# Design review: an antibody Fv against a phage protein

## The starting design and how it sat

The target was a phage protein from a bacterial source, possibly a single domain of it.

Target sequence: MFRLWAKIIKNNHLIKDTVICDDSNDTRTHKVFRALETIAYQFDLGKPVWLDVTVNELKKYAKTRFYQDNFIETIDFDFLEIQVLEEDMY

Starting Fv: VH: QVQLQQSGPRLVRPSQTLSLTCAISGDSSGTIFSADSWIRQSPSRGLEWLGRTYFRGSWINDYAVSVKSRITVNPDTSRNQFTLQLNSVTPEDTALYYCARFSISQTGTDVTRSFYWGQGTLVTVSS VL: QSALTQPASVSGSPGQSITISCTGTSSDVEYLEDVNWYQQHPDKAPKVLLYEVFLHPSGVSSRFSGSKSGNTASLTISGLQAEDQADYHCSSEASSGARVFGGGTKLTVL

A model of the two together, with the target as the first chain:
């Protein structure tokens, strides 16, 4: 099962977090994008824009951060972090 | 509540293999992620992280450089336990050994992040 | 010699704030990624106070806070209490992927 952990961080404090689970038969990329839409809805955010650095970090570390530069709207936190906790078996 | 129960020998002879088991019991419902580690402590060397294991698409192991040629950490999900094997021990491996688990659990919308420790096993390596 | 340097001891009085440092002493730990802080009372297993530099495990007091700057991570204990007298350890993930511990700090509450 695919699981993705999302955290909102401000001033070195965890403001809120959630875990999105996806057991569908789909690609990792589709599951990440769909999870991010759910996270944006749950946290009352616009969907962040993926930059080259955020794509590369997720591929390499299974974790990345979205800062103000990733959001069209002004955010009141420092970053949204996502981390893949579990992936589908291949 | 989750409990970690350690078992294994307290005396091991030099050149032999040290084997320890950490059994996890208690209510672990809602657990969605775990990482399991072995740590040891001695007066001369302080705390030493030895290694960990966790599952993300496959089992991933990370080991301390100082022991990587001699260590194996094995998960056993069917018995809800994990083990340490340390080969070719010397008296410098004498220490108090701990197992530990980091867990992320979710019930409804509540996410819980917890660390659990075993009781410790003092292992002496001598002739 | 540990790759992470902590002061051997610190002291403070009840109600004060104290800070314990953890400094990377080699190139393989100078980023201080994934820093954990541990409290250990005599004859007890360590307890994790902070992980990933500043995150609290569930149930850990907000009196314990963490930060990092450059190659130094810091644990701050506010509103110091008698039961805070213990040994404090840091650990960090090295560039090799292995975790390393500091040498520990004995906190005395006066």

All structures and binding outcomes described here came from computation, and none was measured. Binder residues carry the prefix H: or L: for the heavy or light chain, while target residues have no prefix. Numbering is sequential along each chain, with no antibody scheme applied.

The starting Fv lay across a face made mostly of β-strands. In CDR-H1, H:I32 rested against R3 and V19, and H:F33 against L85. In CDR-H2, H:F55 met M89, while H:R56 ran along L85, E86 and E87 and formed a salt bridge with E87. CDR-H3 placed H:I104 against W5 and L85, H:V111 against D17 and T18, and H:R113 against W5 with a salt bridge to D17. In CDR-L2, L:F54 covered I9 and N12, and L:E52 paired with K7 while lying near the like-charged E81.

Each design was built on, and compared with, the best one so far, called the template. The starting Fv was the first template.

## The W5 and L85 surface and the light-chain flank

Design 1 combined H:I104E with the framework substitution L:Y51R, and modelled binding moved neither clearly up nor down relative to the template. The pose, however, was different. H:E104 left W5 and L85 to lie against target L51 and hydrogen-bond to the backbone of target D52, close to that residue's negative charge. L:R51 traded the tyrosine's faint contact with W5 for a salt bridge to D52. The new charges apparently found partners elsewhere without any net advantage, and the template was kept.

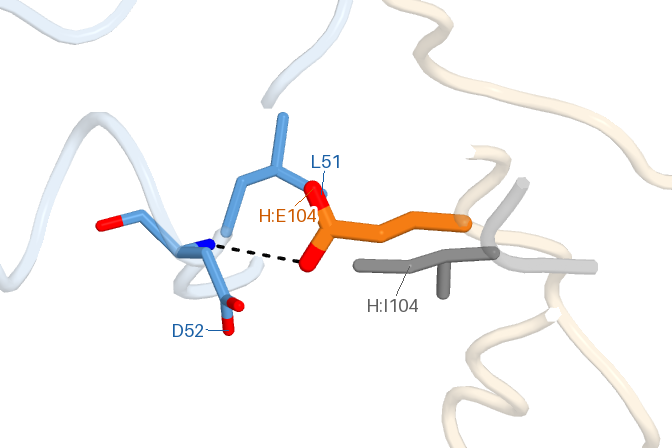
H:I104E near target L51 and D52, with the old binder laid onto the new pose, the old side chain in gray, the new one in orange and target residues in blue. Each close-up shows one of several predicted models, with close polar atoms joined by dashes; the discussion ignores those that don't recur across predictions.

For design 2, carrying H:I32F and L:L55Y, the interface was predicted to bind far worse. H:I32 had fitted against R3 and V19, and L:L55 had only grazed K7, I9 and L14. The variant could not be placed reliably, so its contacts were unknown. One or both aromatic rings may have been too bulky for these sites.

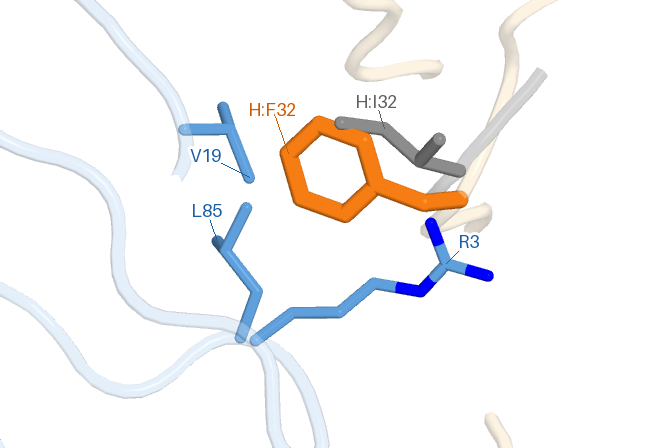
H:I32F with target R3, V19 and L85, the variant laid onto the earlier design's pose.

With H:F33M and L:Y51N in design 3, computed binding came out weaker than for the template. The substitutions removed one ring from L85 and another from the fringe of W5, and no dependable pose emerged. Flexible methionine may have covered L85 less well than phenylalanine, although the asparagine could equally have been responsible.

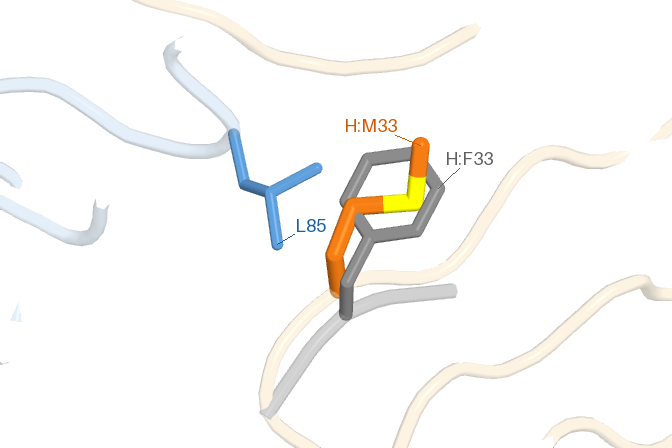
H:F33M beside target L85.

Following L:F54L and L:L55N, design 4 was expected to bind much more weakly. In the template, these CDR-L2 neighbours had offered a nonpolar surface around I9, with the phenylalanine also reaching N12. The variant's position was uncertain, but a smaller side chain beside a polar one plausibly left that patch poorly covered.

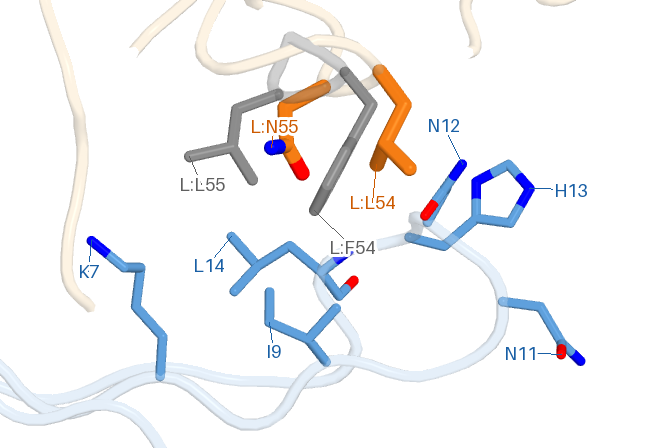
L:F54L and L:L55N with target K7, I9, N12 and L14, the variant laid onto the earlier design's pose.

Design 5, H:F33Y with L:Y51R, was a predicted loss for binding. The original residues had contacted L85 and, lightly, W5, and no trustworthy arrangement replaced those contacts. An added hydroxyl may have been unwelcome beside a leucine. L:Y51R had been tolerated in design 1, but with another partner and in another pose, so it could not be assumed harmless here.

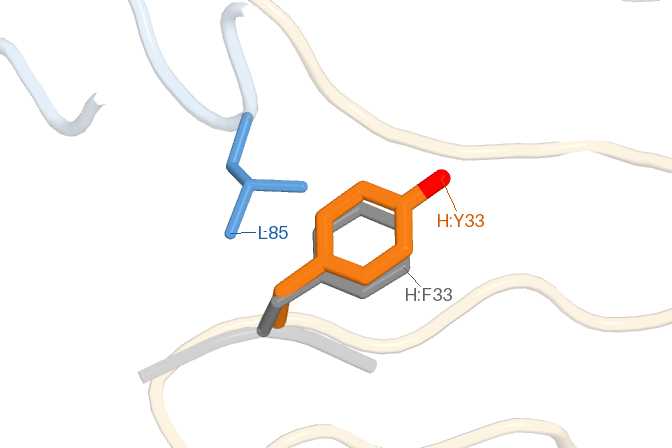
H:F33Y beside target L85.

## The heavy-chain loops around D17, V19 and E87

Versus the template, design 6, with H:R113Q and L:S96Y, bound about equally well in the model. H:Q113 stayed against W5 and replaced the salt bridge to D17 with a hydrogen bond. Neither serine nor tyrosine at L:96 made a lasting target contact. This suggested that H:113 did not need a positive charge if it could still reach both partners. Neither substitution was carried forward.

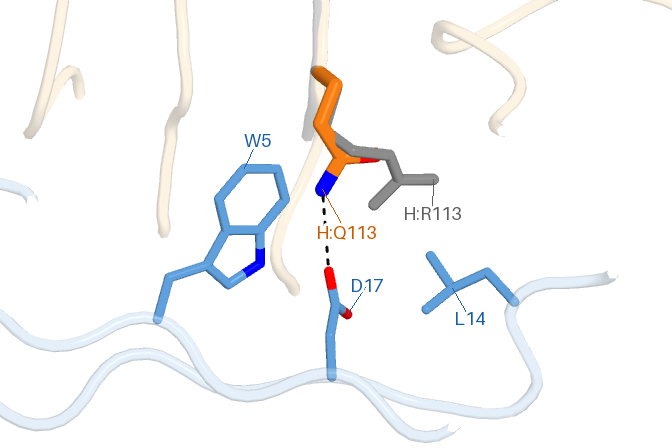
H:R113Q among target W5, L14 and D17.

After H:I32T and H:R56F in design 7, modelled binding moved downward. Threonine brought a hydroxyl to where isoleucine had met R3 and V19, and phenylalanine could not reproduce the arginine's salt bridge with E87. Either change might have explained the loss, and there was no reliable pose to distinguish them.

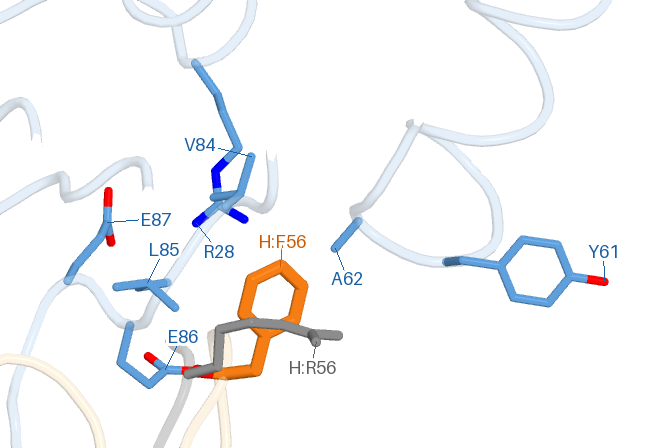
H:R56F with nearby target residues including A62, V84, L85, E86 and E87.

For design 8, the H:F33E and H:I104P variant, predicted binding was far worse. Both original side chains had leaned on L85, and H:I104 on W5 as well. The new contacts could not be established. A charge beside this nonpolar surface, together with a proline constraining CDR-H3, probably disrupted the hydrophobic centre of the interface.

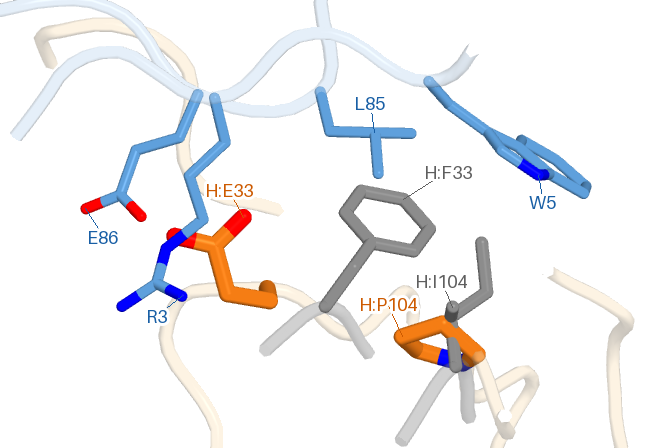
H:I104P and H:F33E with target R3, W5, L85 and E86, the variant laid onto the earlier design's pose.

With H:R113Y and L:E52D, design 9 came out far weaker than the template in the computation. The substitutions altered the salt-bridge partners of both D17 and K7, and the model did not settle on a placement. Aspartate kept the charge but may have fallen short of K7, while a rigid tyrosine may have fitted poorly between W5 and D17.

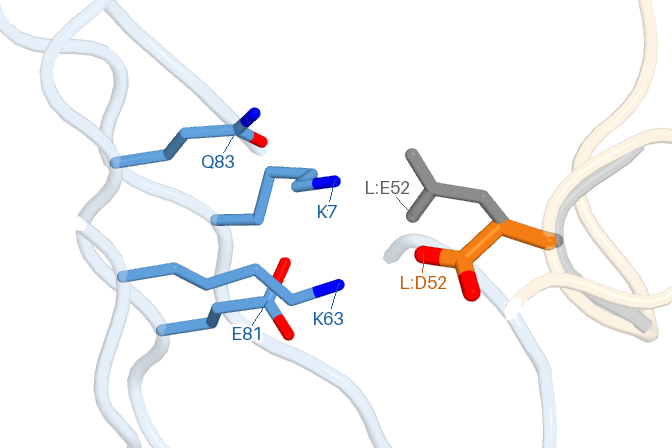
L:E52D among target K7, K63, E81 and Q83.

Following H:I32D and H:V111K, design 10 was predicted to bind much more weakly. H:I32 had lain against R3 and V19, and H:V111 against D17 and T18. Each new charge had an opposite charge nearby in the old pose, yet no convincing complex formed. These sites seemed to favor compact nonpolar contact over potential ion pairs, which are costly to strip of water.

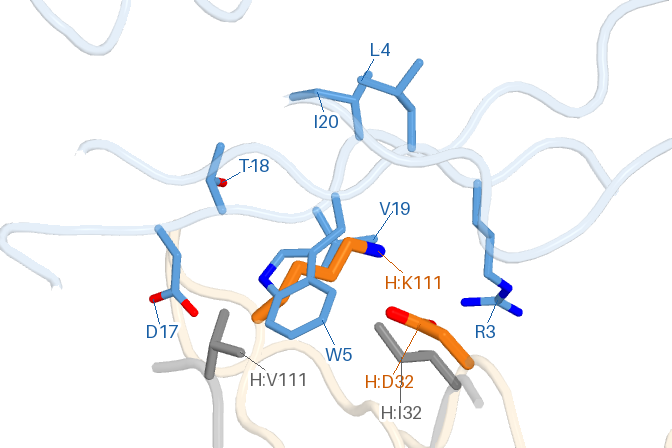
H:V111K and H:I32D with target R3, D17, T18 and V19, the variant laid onto the earlier design's pose.

Design 11, H:R56K with H:V111K, was a large loss for computed binding. Its pose was again unresolved. Lysine at H:56 kept the charge that had paired with E87 but lacked arginine's broad hydrogen-bonding group. H:V111K, replacing the valine at D17 and T18, had now appeared in two large losses, which made it suspect although it was never tested alone.

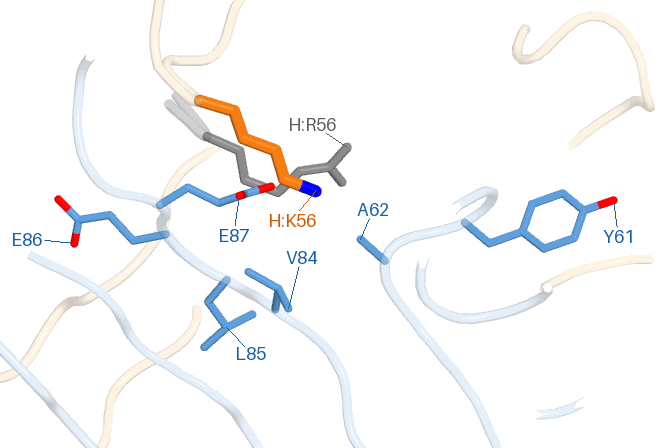
H:R56K with target V84, L85, E86 and E87, the variant laid onto the earlier design's pose.

Versus the template, still the starting Fv, design 12 with H:I32V and H:R113H was predicted to bind far better. H:V32 kept the contacts with R3 and V19 and added a backbone hydrogen bond to R3. H:H113 remained against W5 and hydrogen-bonded to D17 in place of the salt bridge. Elsewhere, H:F55 gained contact with E86, the H:G57 backbone hydrogen-bonded to E86, and H:Q106 hydrogen-bonded to T18, while H:R56 lost its salt bridge with E87. The smaller side chains may have let all three heavy-chain loops settle more closely, though neither could be credited alone. This design became the template.

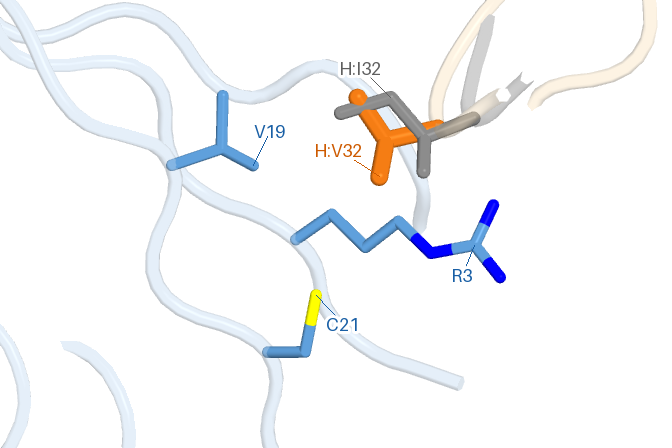
H:I32V beside target R3, V19 and C21.

## CDR-H2, the light-chain loops and the W5 and D17 site

After H:F55Y and L:F54Y in design 13, binding moved downward in the model. H:F55 had lain against E86 and M89, whereas H:Y55 only brushed L85 and E86, and H:R56 lost its packing against E87. L:Y54 kept the contacts with I9 and N12. The visible loosening was in CDR-H2, but a hydroxyl at L:54 could also have carried a cost. The template was unchanged.

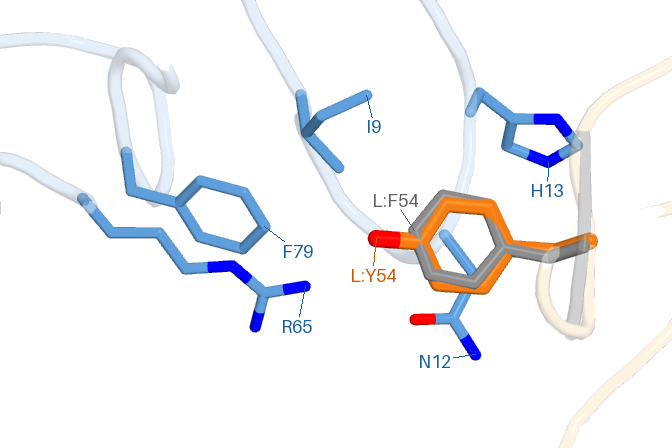
L:F54Y with target I9, N12, H13, R65 and F79.

For design 14, which paired the reversion H:H113R with L:S95R, the interface was computed to bind worse. H:R113 kept the W5 contact and turned the hydrogen bond to D17 back into a salt bridge. L:95 had no stable target contact before or after. Histidine therefore seemed to suit this site better than arginine, although an indirect effect of L:S95R remained possible.

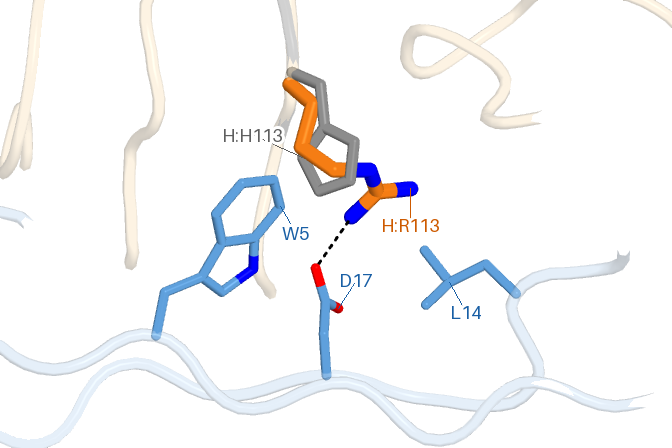
H:H113R among target W5, L14 and D17.

With H:F55Y and L:Y31N in design 15, predicted binding came out stronger than for the template. H:Y55 held E86 but no longer M89, and L:31 made no persistent target contact as either residue. H:R56 exchanged its packing against E87 for a salt bridge and a backbone-to-backbone hydrogen bond with that residue. The backbone hydrogen bonds from H:V32 to R3 and from H:G57 to E86 were lost.

A firmer hold on E87 may have outweighed those losses. Since H:F55Y had also been part of design 13, the tyrosine alone could not account for both results. L:F54Y may have hurt there, or L:Y31N may have helped here in a way the contacts did not explain. Design 15 became the template.

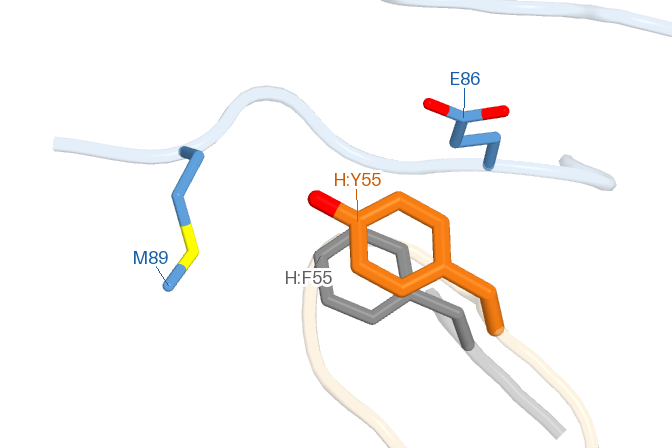
H:F55Y beside target E86 and M89.

Following H:S58Q and H:H113N, design 16 was expected to bind much more weakly. H:Q58 made fuller contact with M89 than the serine had, and H:N113 stayed against W5 but lost the hydrogen bond to D17. The backbone bond between H:R56 and E87 also disappeared. Regaining the H:V32 backbone bond to R3 and the L:E52 salt bridge with K7 did not compensate. Asparagine may have been too short to reach D17, or the glutamine may have shifted CDR-H2. Neither was kept.

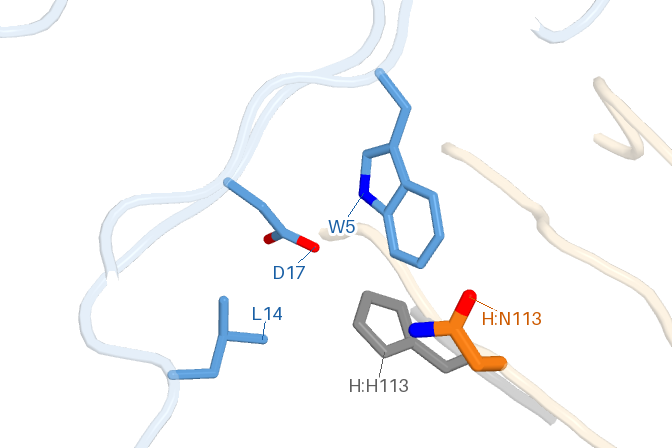
H:H113N among target W5, L14 and D17.

## The whole interface

Design 15 was the best overall. It carried H:I32V, H:F55Y, H:R113H and L:Y31N, had a confidently modelled interface, and was predicted to bind far better than the starting Fv.

Final Fv: VH: QVQLQQSGPRLVRPSQTLSLTCAISGDSSGTVFSADSWIRQSPSRGLEWLGRTYYRGSWINDYAVSVKSRITVNPDTSRNQFTLQLNSVTPEDTALYYCARFSISQTGTDVTHSFYWGQGTLVTVSS VL: QSALTQPASVSGSPGQSITISCTGTSSDVENLEDVNWYQQHPDKAPKVLLYEVFLHPSGVSSRFSGSKSGNTASLTISGLQAEDQADYHCSSEASSGARVFGGGTKLTVL

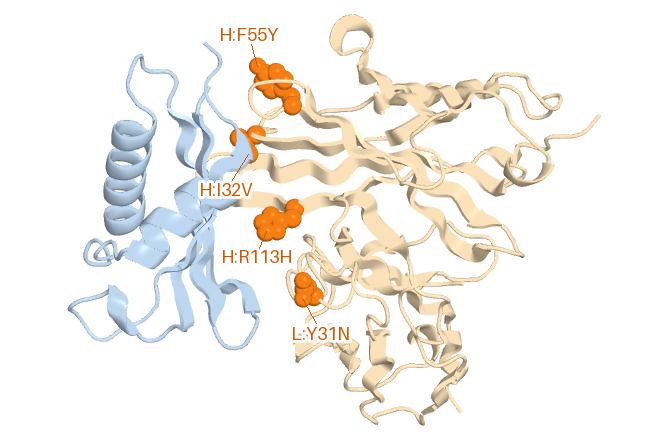
The whole final complex, with the target in pale blue, the binder in pale orange and the side chains that differ from the start as orange spheres.

The predictions favored a nonpolar centre, with H:F33 and H:I104 against L85, and H:I104 and L:Y51 against W5. Beside it they favored compact aliphatic side chains, H:V32 at R3 and V19 and H:V111 at D17. At H:113 the preference was for a residue that could both lie against W5 and bond to D17, with histidine present in the best designs. Polar anchors came from H:R56 at E87 and H:Q106 at T18 and the V19 backbone, while H:Y55 supplied a ring against E86. On the light-chain flank, L:F54 covered I9 and N12, L:L55 met K7, and the L:G66 backbone hydrogen-bonded to N12.

The predictions disfavored designs with bulky or polar residues at H:32, replacements for H:F33, H:R56 or L:F54, proline at H:104, lysine at H:111, and tyrosine or asparagine at H:113. Because substitutions always came in pairs, each of these preferences remained an inference. Overall, close fit and well-placed hydrogen bonds were favored on this target, and no design that introduced a new charge improved predicted binding.